# An antibody Fv against a DUF4279 domain-containing protein

The target was a DUF4279 domain-containing protein from Oxalobacteraceae.

Target sequence: MNIATLKVYGDEAAVADVRDGLPSEPESDWKKGDTSPTGRTRLDHGFYATLGTDPDPDALMRKVRAYLHECQARGISFDVAPIQAELRVAFSPAAPNQGASTLDFTLADLSLLLEMGIALSISS

Starting Fv, numbered sequentially along each chain: VH: QVQLQQSGPRLVRPSQTLSLTCAISGDSTSTTPALYSWIRQSPSRGLEWLGRTSFLPDYPDDYAVSVKSRITVNPDTSRNQFTLQLNSVTPEDTALYYCARATALGKGSAPTIDYWGQGTLVTVSS VL: QSALTQPASVSGSPGQSITISCTGTSSSSWIIKRVSWYQQHPDKAPKVLLYEATERPSGVSSRFSGSKSGNTASLTISGLQAEDQADYHCSSLDRDRGLVFGGGTKLTVL

The two are predicted to dock like this:
């Protein structure tokens, strides 16, 4: 199962402004001063929103594009200080006997991330 | 330069479907990140956005709540055009209809309409 | 109710400055930050003047300027000219309604 999540964090007012515009409810959030799962004090406000889940990487990327395009159509951008945004992709490899599984970002995908001010993080 | 050229009937009977076409020239719809909308204007309601589409893959359409049950906006990449279909029209759908293109005019900006079609006055009457 | 409220009309004499307001009906400033302004002459399609409340696209005269404060965006036309007589519309993106327009303002040049 592959999962794409958007992490947004920064100043309270800026984070709230973005949160109000999102296509979906954030799945979790925190406030400055909260204790993180690792026991550290949060220095900012933030939230996580799931953009999609899919065992097929191509289907996952279609969900990611749809979500980010909808954000763009709503006038949501993350390159406005003082906030930061990360597209976090948890990528699970294909079955061992299926050869390589790939997660493809086109030049248009990378341009969209850059234009919206979104950093990319991929993990396995 | 981008041009939006509208076509379609100017008189439609109540209960029928209003269909308009917007042809796009001077713009590559397969590669340009743009939104394409239908907007109508009447003396009683002013400018009213009806819905939008995109030619980009995996881009969801959106429609105004007031017409959502009756409207379809369809892109046609092969002809560089998009259409409006508004079902079950009434005389309250009489208006000047525009198609429009919206893009980010500055880096990271919200989409803003930079080109409008010439307008089509559609009368819904028996 | 419209999400954006404009005065029905404003007037001014040649050479003066005038200001047209666009006020959001919600307490959120999100909608005002993303206001666009359009000029519409009689029997013509609208034409963009400003976007993102204050930004001017290439080719638009510097006599048109924008500002925002609180829940209100403003269009200012300086050095008023006869050809500025037109309808002016504000527009923005509303989370629940999509693209919305104010009721429009008729500017008369006296």
């Amino acid at each position: 199962m592959n999962i794409a999540t958007l992490k947004v964090y920064g100043d309270e007012a800026a984070v709230a402004d973005v949160r109000d515009g999102l296509p979906s409810e954030p799945e979790s959030d925190w406030k400055k001063g909260d204790t993180s799962p690792t026991g550290r004090t949060r220095l900012d406000h933030g939230f996580y929103a799931t953009l999609g889940t899919d065992p097929d990487p191509d289907a996952l990327m279609r969900k990611v594009r749809a979500y980010l395009h909808e954000c763009q159509a709503r006038g949501i951008s993350f390159d406005v200080a003082p906030i930061q945004a990360e597209l976090r992709v948890a990528f699970s490899p294909a079955a061992p006997n299926q050869g390589a599984s790939t997660l493809d970002f086109t030049l248009a995908d990378l341009s969209l991330l850059l234009e919206m001010g979104i950093a990319l993080s991929i993990s396995s | 330069q981008v041009q939006l050229q509208q076509s379609g009937p100017r008189l439609v009977r109540p209960s029928q479907t209003l269909s308009l076409t917007c042809a796009i020239s001077g713009d590559s719809t397969s590669t340009t990140p743009a939104l394409y909308s239908w907007i109508r204007q009447s003396p009683s309601r002013g400018l009213e956005w009806l819905g939008r589409t995109s030619f980009l893959p995996d881009y969801p359409d959106d429609y105004a709540v007031s017409v959502k049950s009756r409207i379809t906006v369809n892109p046609d990449t092969s002809r560089n055009q998009f259409t409006l279909q508004l079902n079950s029209v009434t005389p309250e759908d009489t208006a000047l209809y525009y198609c429009a293109r919206a893009t980010a005019l500055g880096k990271g900006s919200a989409p803003t309409i930079d080109y409008w079609g010439q307008g089509t006055l559609v009368t819904v009457s028996s | 109710q419209s999400a954006l409220t404009q005065p029905a009309s404003v007037s001014g004499s040649p050479g003066q400055s005038i200001t047209i307001s666009c006020t959001g009906t919600s307490s959120s400033s999100w909608i005002i930050k993303r206001v666009s302004w359009y000029q519409q002459h009689p029997d013509k399609a609208p034409k963009v003047l400003l976007y993102e409340a204050t930004e001017r696209p290439s080719g638009v005269s510097s006599r048109f300027s924008g500002s925002k404060s609180g829940n209100t965006a403003s269009l200012t036309i300086s050095g008023l000219q006869a050809e500025d007589q037109a309808d002016y519309h504000c527009s923005s993106l509303d989370r629940d309604r999509g693209l919305v327009f104010g009721g429009g303002t008729k500017l008369t040049v006296l």

All structures and binding outcomes here were computed predictions, with nothing measured.

## The light-chain periphery and the target's Ala73 and Arg74

The first variant carried light E55K, and predicted binding was improved over the starting design. Neither glutamate nor lysine at this CDR-L2 position made a steady contact with the target, so the contacts did not explain the gain. The variant became the reference.

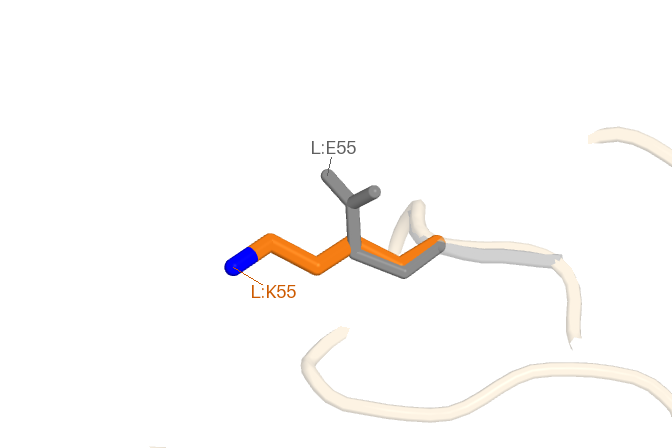
Light E55K, with no target residue near enough to draw; close-ups show the old side chain in gray, the new one in orange and target residues in blue. Here and below, any dashes link polar atoms that lie close in one sampled model; only those that persist from model to model count as bonds in the text.

Heavy P33L/P111E with light R97E was far inferior by the score. In the reference, heavy Pro111 in CDR-H3 lay against target Ala73, while heavy Pro33 and light Arg97 had no steady partner. The variant could not be placed reliably on the target. A carboxylate beside an alanine methyl group may have been costly, but its effect was not isolated.

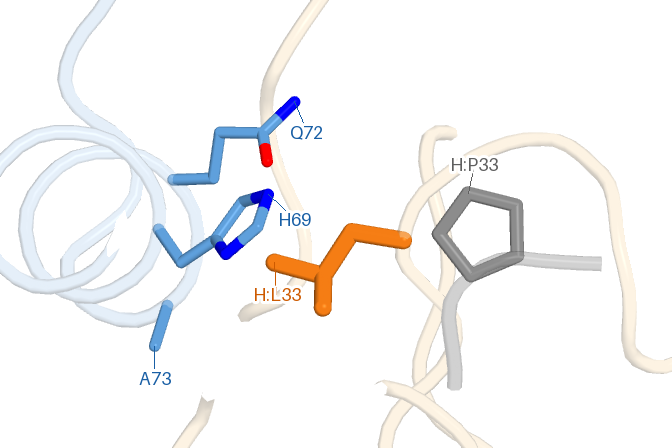
Heavy P33L, with target His69, Gln72 and Ala73.

With heavy P60M/K107R and light R95Y, predicted binding was much weaker. Heavy Pro60 in CDR-H2 had rested on target Ala66 and Glu70, heavy Lys107 had grazed target Asp79, and light Arg95 had sat near the like charge of target Arg74. No trustworthy pose emerged. Any relief of repulsion was apparently outweighed, perhaps by losing a proline that both shaped the loop and met the target helix.

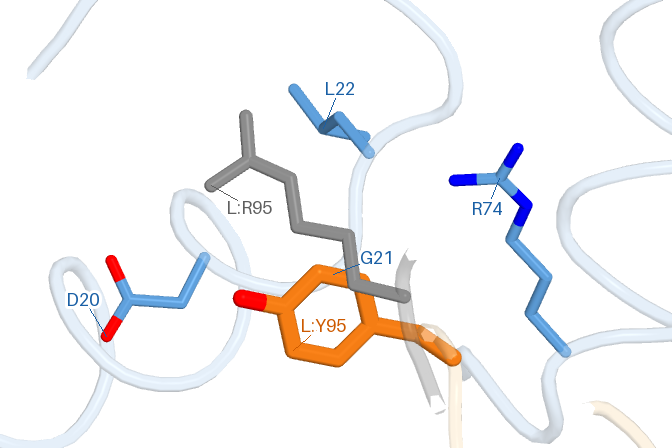
Light R95Y, with target Asp20, Gly21, Leu22 and Arg74.

Heavy P57Y/S109G plus light L93K was predicted to destabilize the complex severely. Heavy Pro57 and Ser109 had only brushed target His69 and Gly75, respectively, whereas light Leu93 in CDR-L3 had packed against target Arg74. A lysine facing that arginine was a plausible liability, although the variant's binding geometry was too uncertain to confirm it.

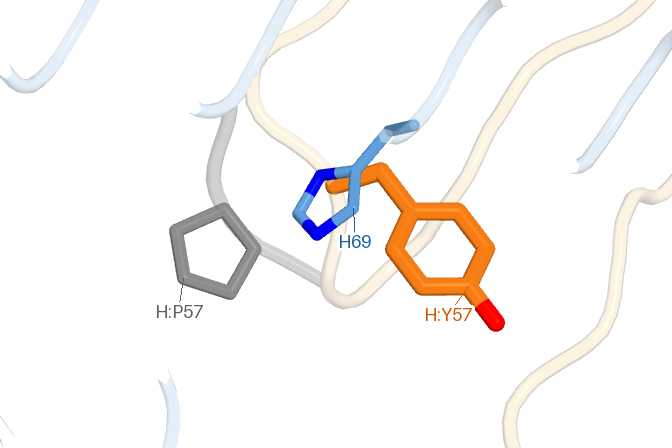
Heavy P57Y, with target His69.

Combining heavy L35F/R52A with light K33I greatly reduced predicted binding. The mutations removed the charges behind two salt bridges, heavy Arg52 to target Glu70 and light Lys33 to target Asp17, and enlarged heavy Leu35, which had leaned on target Ala73. Without a dependable model of the new complex, lost charge pairing could not be told from crowding.

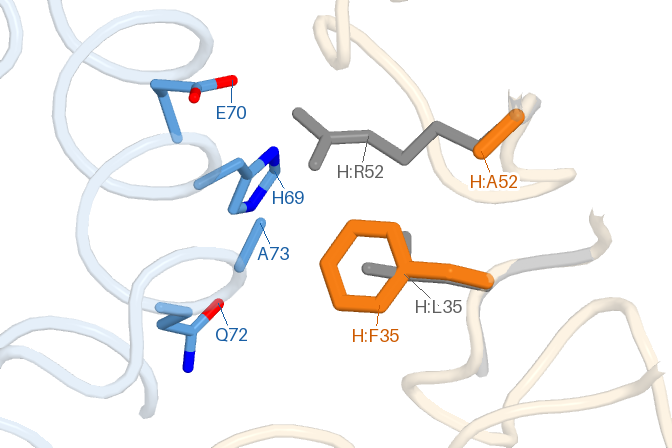
Heavy L35F/R52A, with target His69, Glu70, Gln72 and Ala73.

## CDR-H3 at the end of the target helix

Heavy P111Y/T112V with light K33Q made predicted binding much stronger, and all three mutations joined light E55K in the reference. Where the proline had met only target Ala73, heavy Tyr111 covered Gln72 and Ala73 and formed a main-chain hydrogen bond with Ala73. Heavy position 112 had no steady contact before or after, and light Gln33 kept just a glancing contact with target Asp17 in place of the salt bridge.

Elsewhere, heavy Leu56 settled on target His69, heavy Tyr59 gained packing and a hydrogen bond with target Glu70, and heavy Asp62 no longer sat close to that glutamate. Tyrosine offers a broad ring and the backbone NH that proline lacks, making heavy P111Y the likeliest contributor, though it was never tested alone.

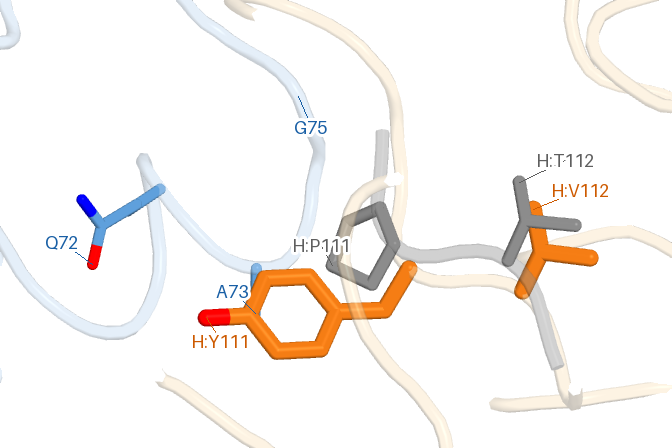
Heavy P111Y/T112V, with target Gln72, Ala73 and Gly75.

Next door, the single mutation heavy A110L was expected to hurt badly. The alanine had lightly touched target Ala73, Arg74 and Gly75; the leucine packed against Ala73 and made a backbone hydrogen bond to it. CDR-H2 gained hydrogen bonds to target His69 and Gln72, but heavy Leu56 left His69, and heavy Asp58 lost both its packing on target Arg62 and its salt bridge with target Arg65. The extra bulk probably shifted how the Fv sat, at a cost that the new contacts did not repay.

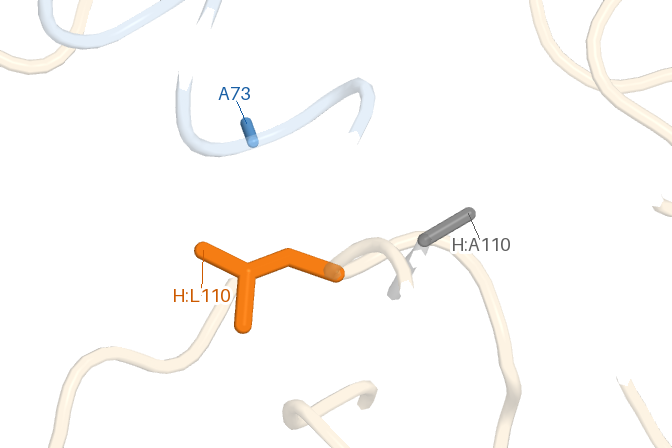
Heavy A110L, with target Ala73.

Predicted binding was also sharply reduced by heavy Y59N/K107R/G108Q. Heavy Tyr59 had spanned target His69 and Glu70, hydrogen bonding to the latter. Heavy Lys107 had paired with target Asp79 and reached the backbone of target Glu115, while heavy Gly108 had skimmed target Gly75 and Ser77. The variant had no reliable pose, leaving loss of the ring and crowding of CDR-H3 both possible.

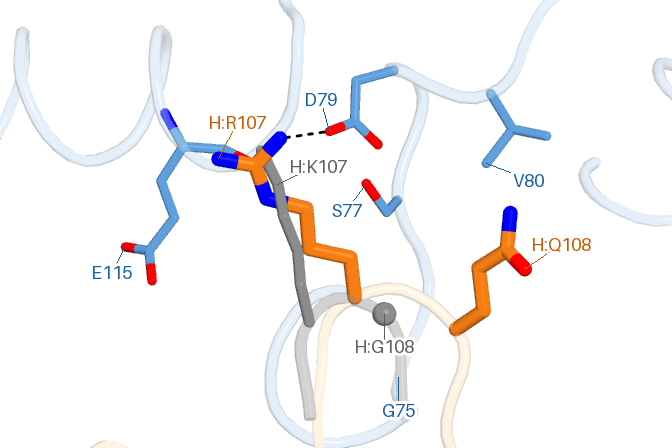
Heavy K107R/G108Q, with target Gly75, Ser77, Asp79, Val80 and Glu115.

## The light chain and the acidic patch around target Asp17

Light R34Y, on its own, was far inferior to the reference by the score. This CDR-L1 arginine had formed a salt bridge with target Asp17, whereas the tyrosine made only marginal contact with target Arg74, Gly75 and Ile76. Heavy Asp58 also lost its packing on target Arg65 and its backbone bond to target Ala66, and heavy Lys107 lost its bridge to target Asp79. The arginine therefore seemed to help position the whole Fv.

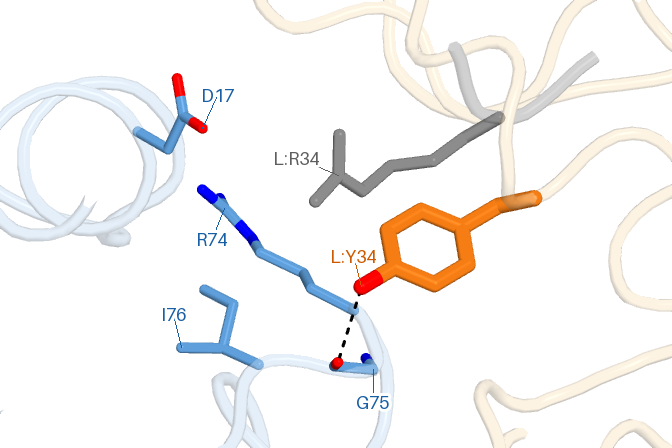
Light R34Y, with target Asp17, Arg74, Gly75 and Ile76.

For heavy R52Q with light W30K/Q33N, predicted binding was much weaker. Light Trp30 had spread over target Asp17, Asp20, Gly21, Arg74 and Ile76; the lysine engaged only Asp20, through packing and a salt bridge. Heavy Gln52 gave up the bridge to target Glu70, and light Asn33 lost the faint contact with target Asp17. The salt bridges of heavy Lys107 and light Arg34 disappeared too, as did a hydrogen bond from light Arg95 to target Leu22. Heavy Leu105 and Ala110 gained contacts with target Ala73, but these and the new ion pair evidently did not compensate.

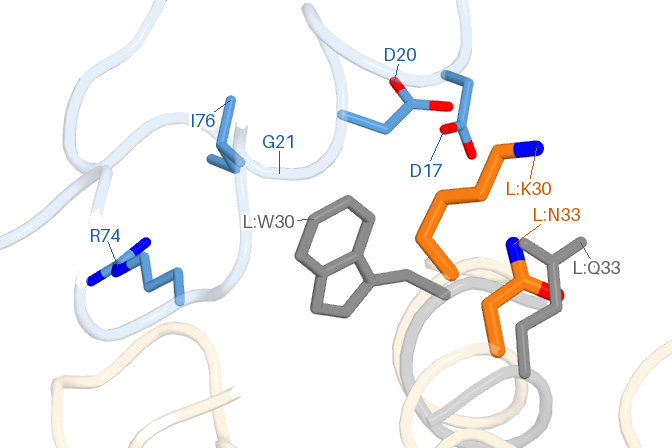
Light W30K/Q33N, with target Asp17, Asp20, Gly21, Arg74 and Ile76.

Heavy Y59T with light L93F/R95Q was predicted to destabilize the complex greatly. It replaced the heavy Tyr59 ring on target His69 and Glu70, light Leu93 on target Arg74, and light Arg95, which had hydrogen bonded to the target backbone at Asp20, Leu22 and Ser24. Glutamine may have lacked the reach for those bonds, but no credible pose was available to apportion the loss.

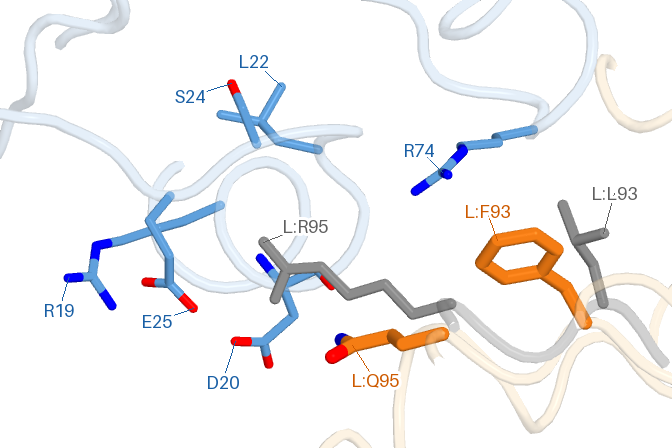
Light L93F/R95Q, with target Arg19, Asp20, Leu22, Ser24, Glu25 and Arg74.

Heavy Y36W with light S28N/Q33K was expected to help, and this variant became the reference. Light Lys33, the starting residue, restored the salt bridge to target Asp17. Light Asn28 merely grazed target Asp20, as the serine had, and heavy position 36 had no steady target contact with either ring. Heavy Lys107 added packing on target Ser77 and heavy Tyr111 on target Glu70, while light Arg95 was no longer near target Arg74. The recovered bridge was the simplest explanation, although the other mutations may have acted indirectly.

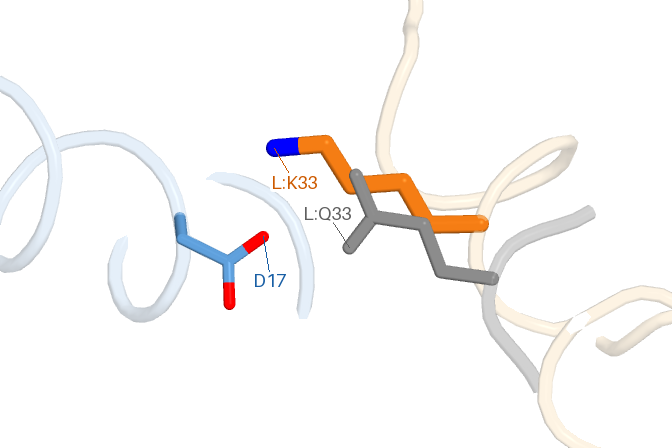
Light Q33K, with target Asp17.

## CDR-H2 over target His69 and Glu70

With heavy Y59K/A110G/Y111K, predicted binding was greatly reduced. Both tyrosines had packed against and hydrogen bonded to target Glu70, with heavy Tyr59 also on target His69 and heavy Tyr111 on target Ala73; heavy Ala110 had rested on target Arg74. Lysines might seem natural partners for a glutamate, yet the complex could not be modeled with confidence. Charge was perhaps a poor substitute for aromatic surface, and glycine may have loosened CDR-H3.

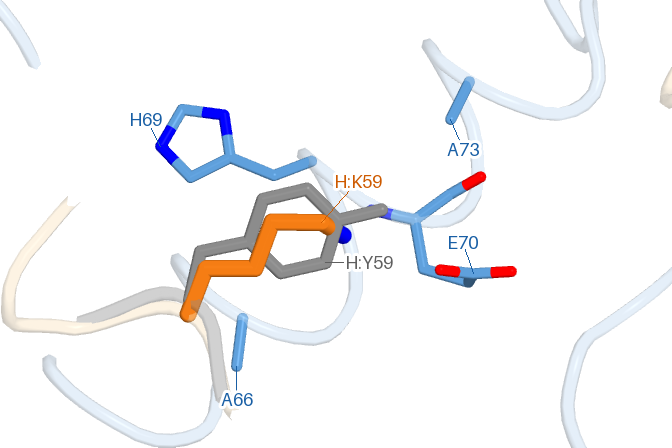
Heavy Y59K, with target Ala66, His69, Glu70 and Ala73.

Heavy Y59N/A104V with light L93E came out far inferior by the score. It removed the ring over target His69 and Glu70, enlarged heavy Ala104 where it met target Ala73, and exchanged the leucine on target Arg74 for a carboxylate. The pose was again uncertain, so lost packing and crowding remained inferences.

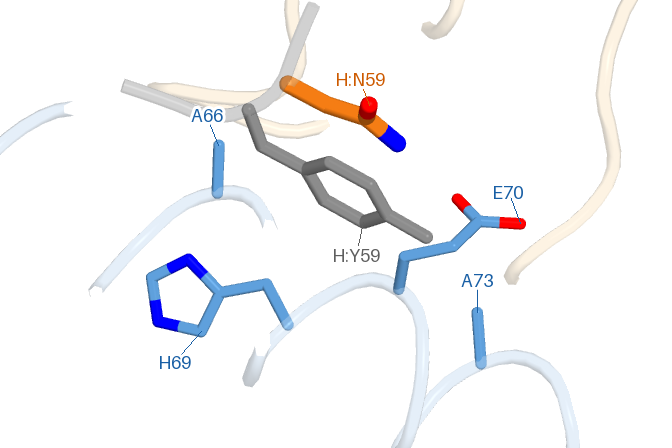
Heavy Y59N, with target Ala66, His69, Glu70 and Ala73.

## The whole interface

The best design carried heavy Y36W/P111Y/T112V and light S28N/E55K, with light Lys33 restored. Its interface was modeled with confidence, and its predicted binding was much stronger than that of the starting Fv.

Final sequence: VH: QVQLQQSGPRLVRPSQTLSLTCAISGDSTSTTPALWSWIRQSPSRGLEWLGRTSFLPDYPDDYAVSVKSRITVNPDTSRNQFTLQLNSVTPEDTALYYCARATALGKGSAYVIDYWGQGTLVTVSS VL: QSALTQPASVSGSPGQSITISCTGTSSNSWIIKRVSWYQQHPDKAPKVLLYEATKRPSGVSSRFSGSKSGNTASLTISGLQAEDQADYHCSSLDRDRGLVFGGGTKLTVL

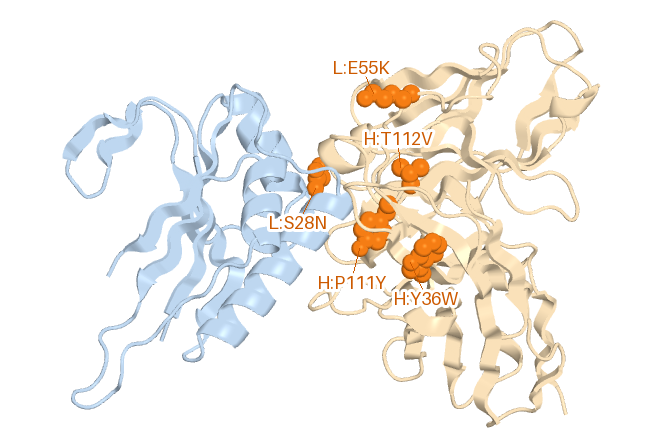
The whole final complex, with the target in pale blue, the binder in pale orange and side chains that differ from the start as orange spheres.

The predictions favored tyrosines at heavy 59 and 111, packing along the target helix from His69 to Ala73 and hydrogen bonding to Glu70. Around them, they favored keeping heavy Arg52 against target Glu70, heavy Asp58 against target Arg65 and heavy Lys107 against target Asp79. Small residues appeared to suit heavy 108 to 110, where Gly108 and Ser109 bonded to the backbone of target Gly75.

On the light chain, the favored pattern was a broad aromatic at 30, leucine at 93 against target Arg74, and positive charges at 33 and 34 for target Asp17 and at 95 for target Glu25 and the nearby backbone. The clearest things to avoid, each tested alone, were leucine's bulk at heavy 110 and tyrosine in place of light Arg34. Replacing heavy Arg52, heavy Tyr59, light Leu93 or light Arg95 was also disfavored every time, though only ever alongside other mutations.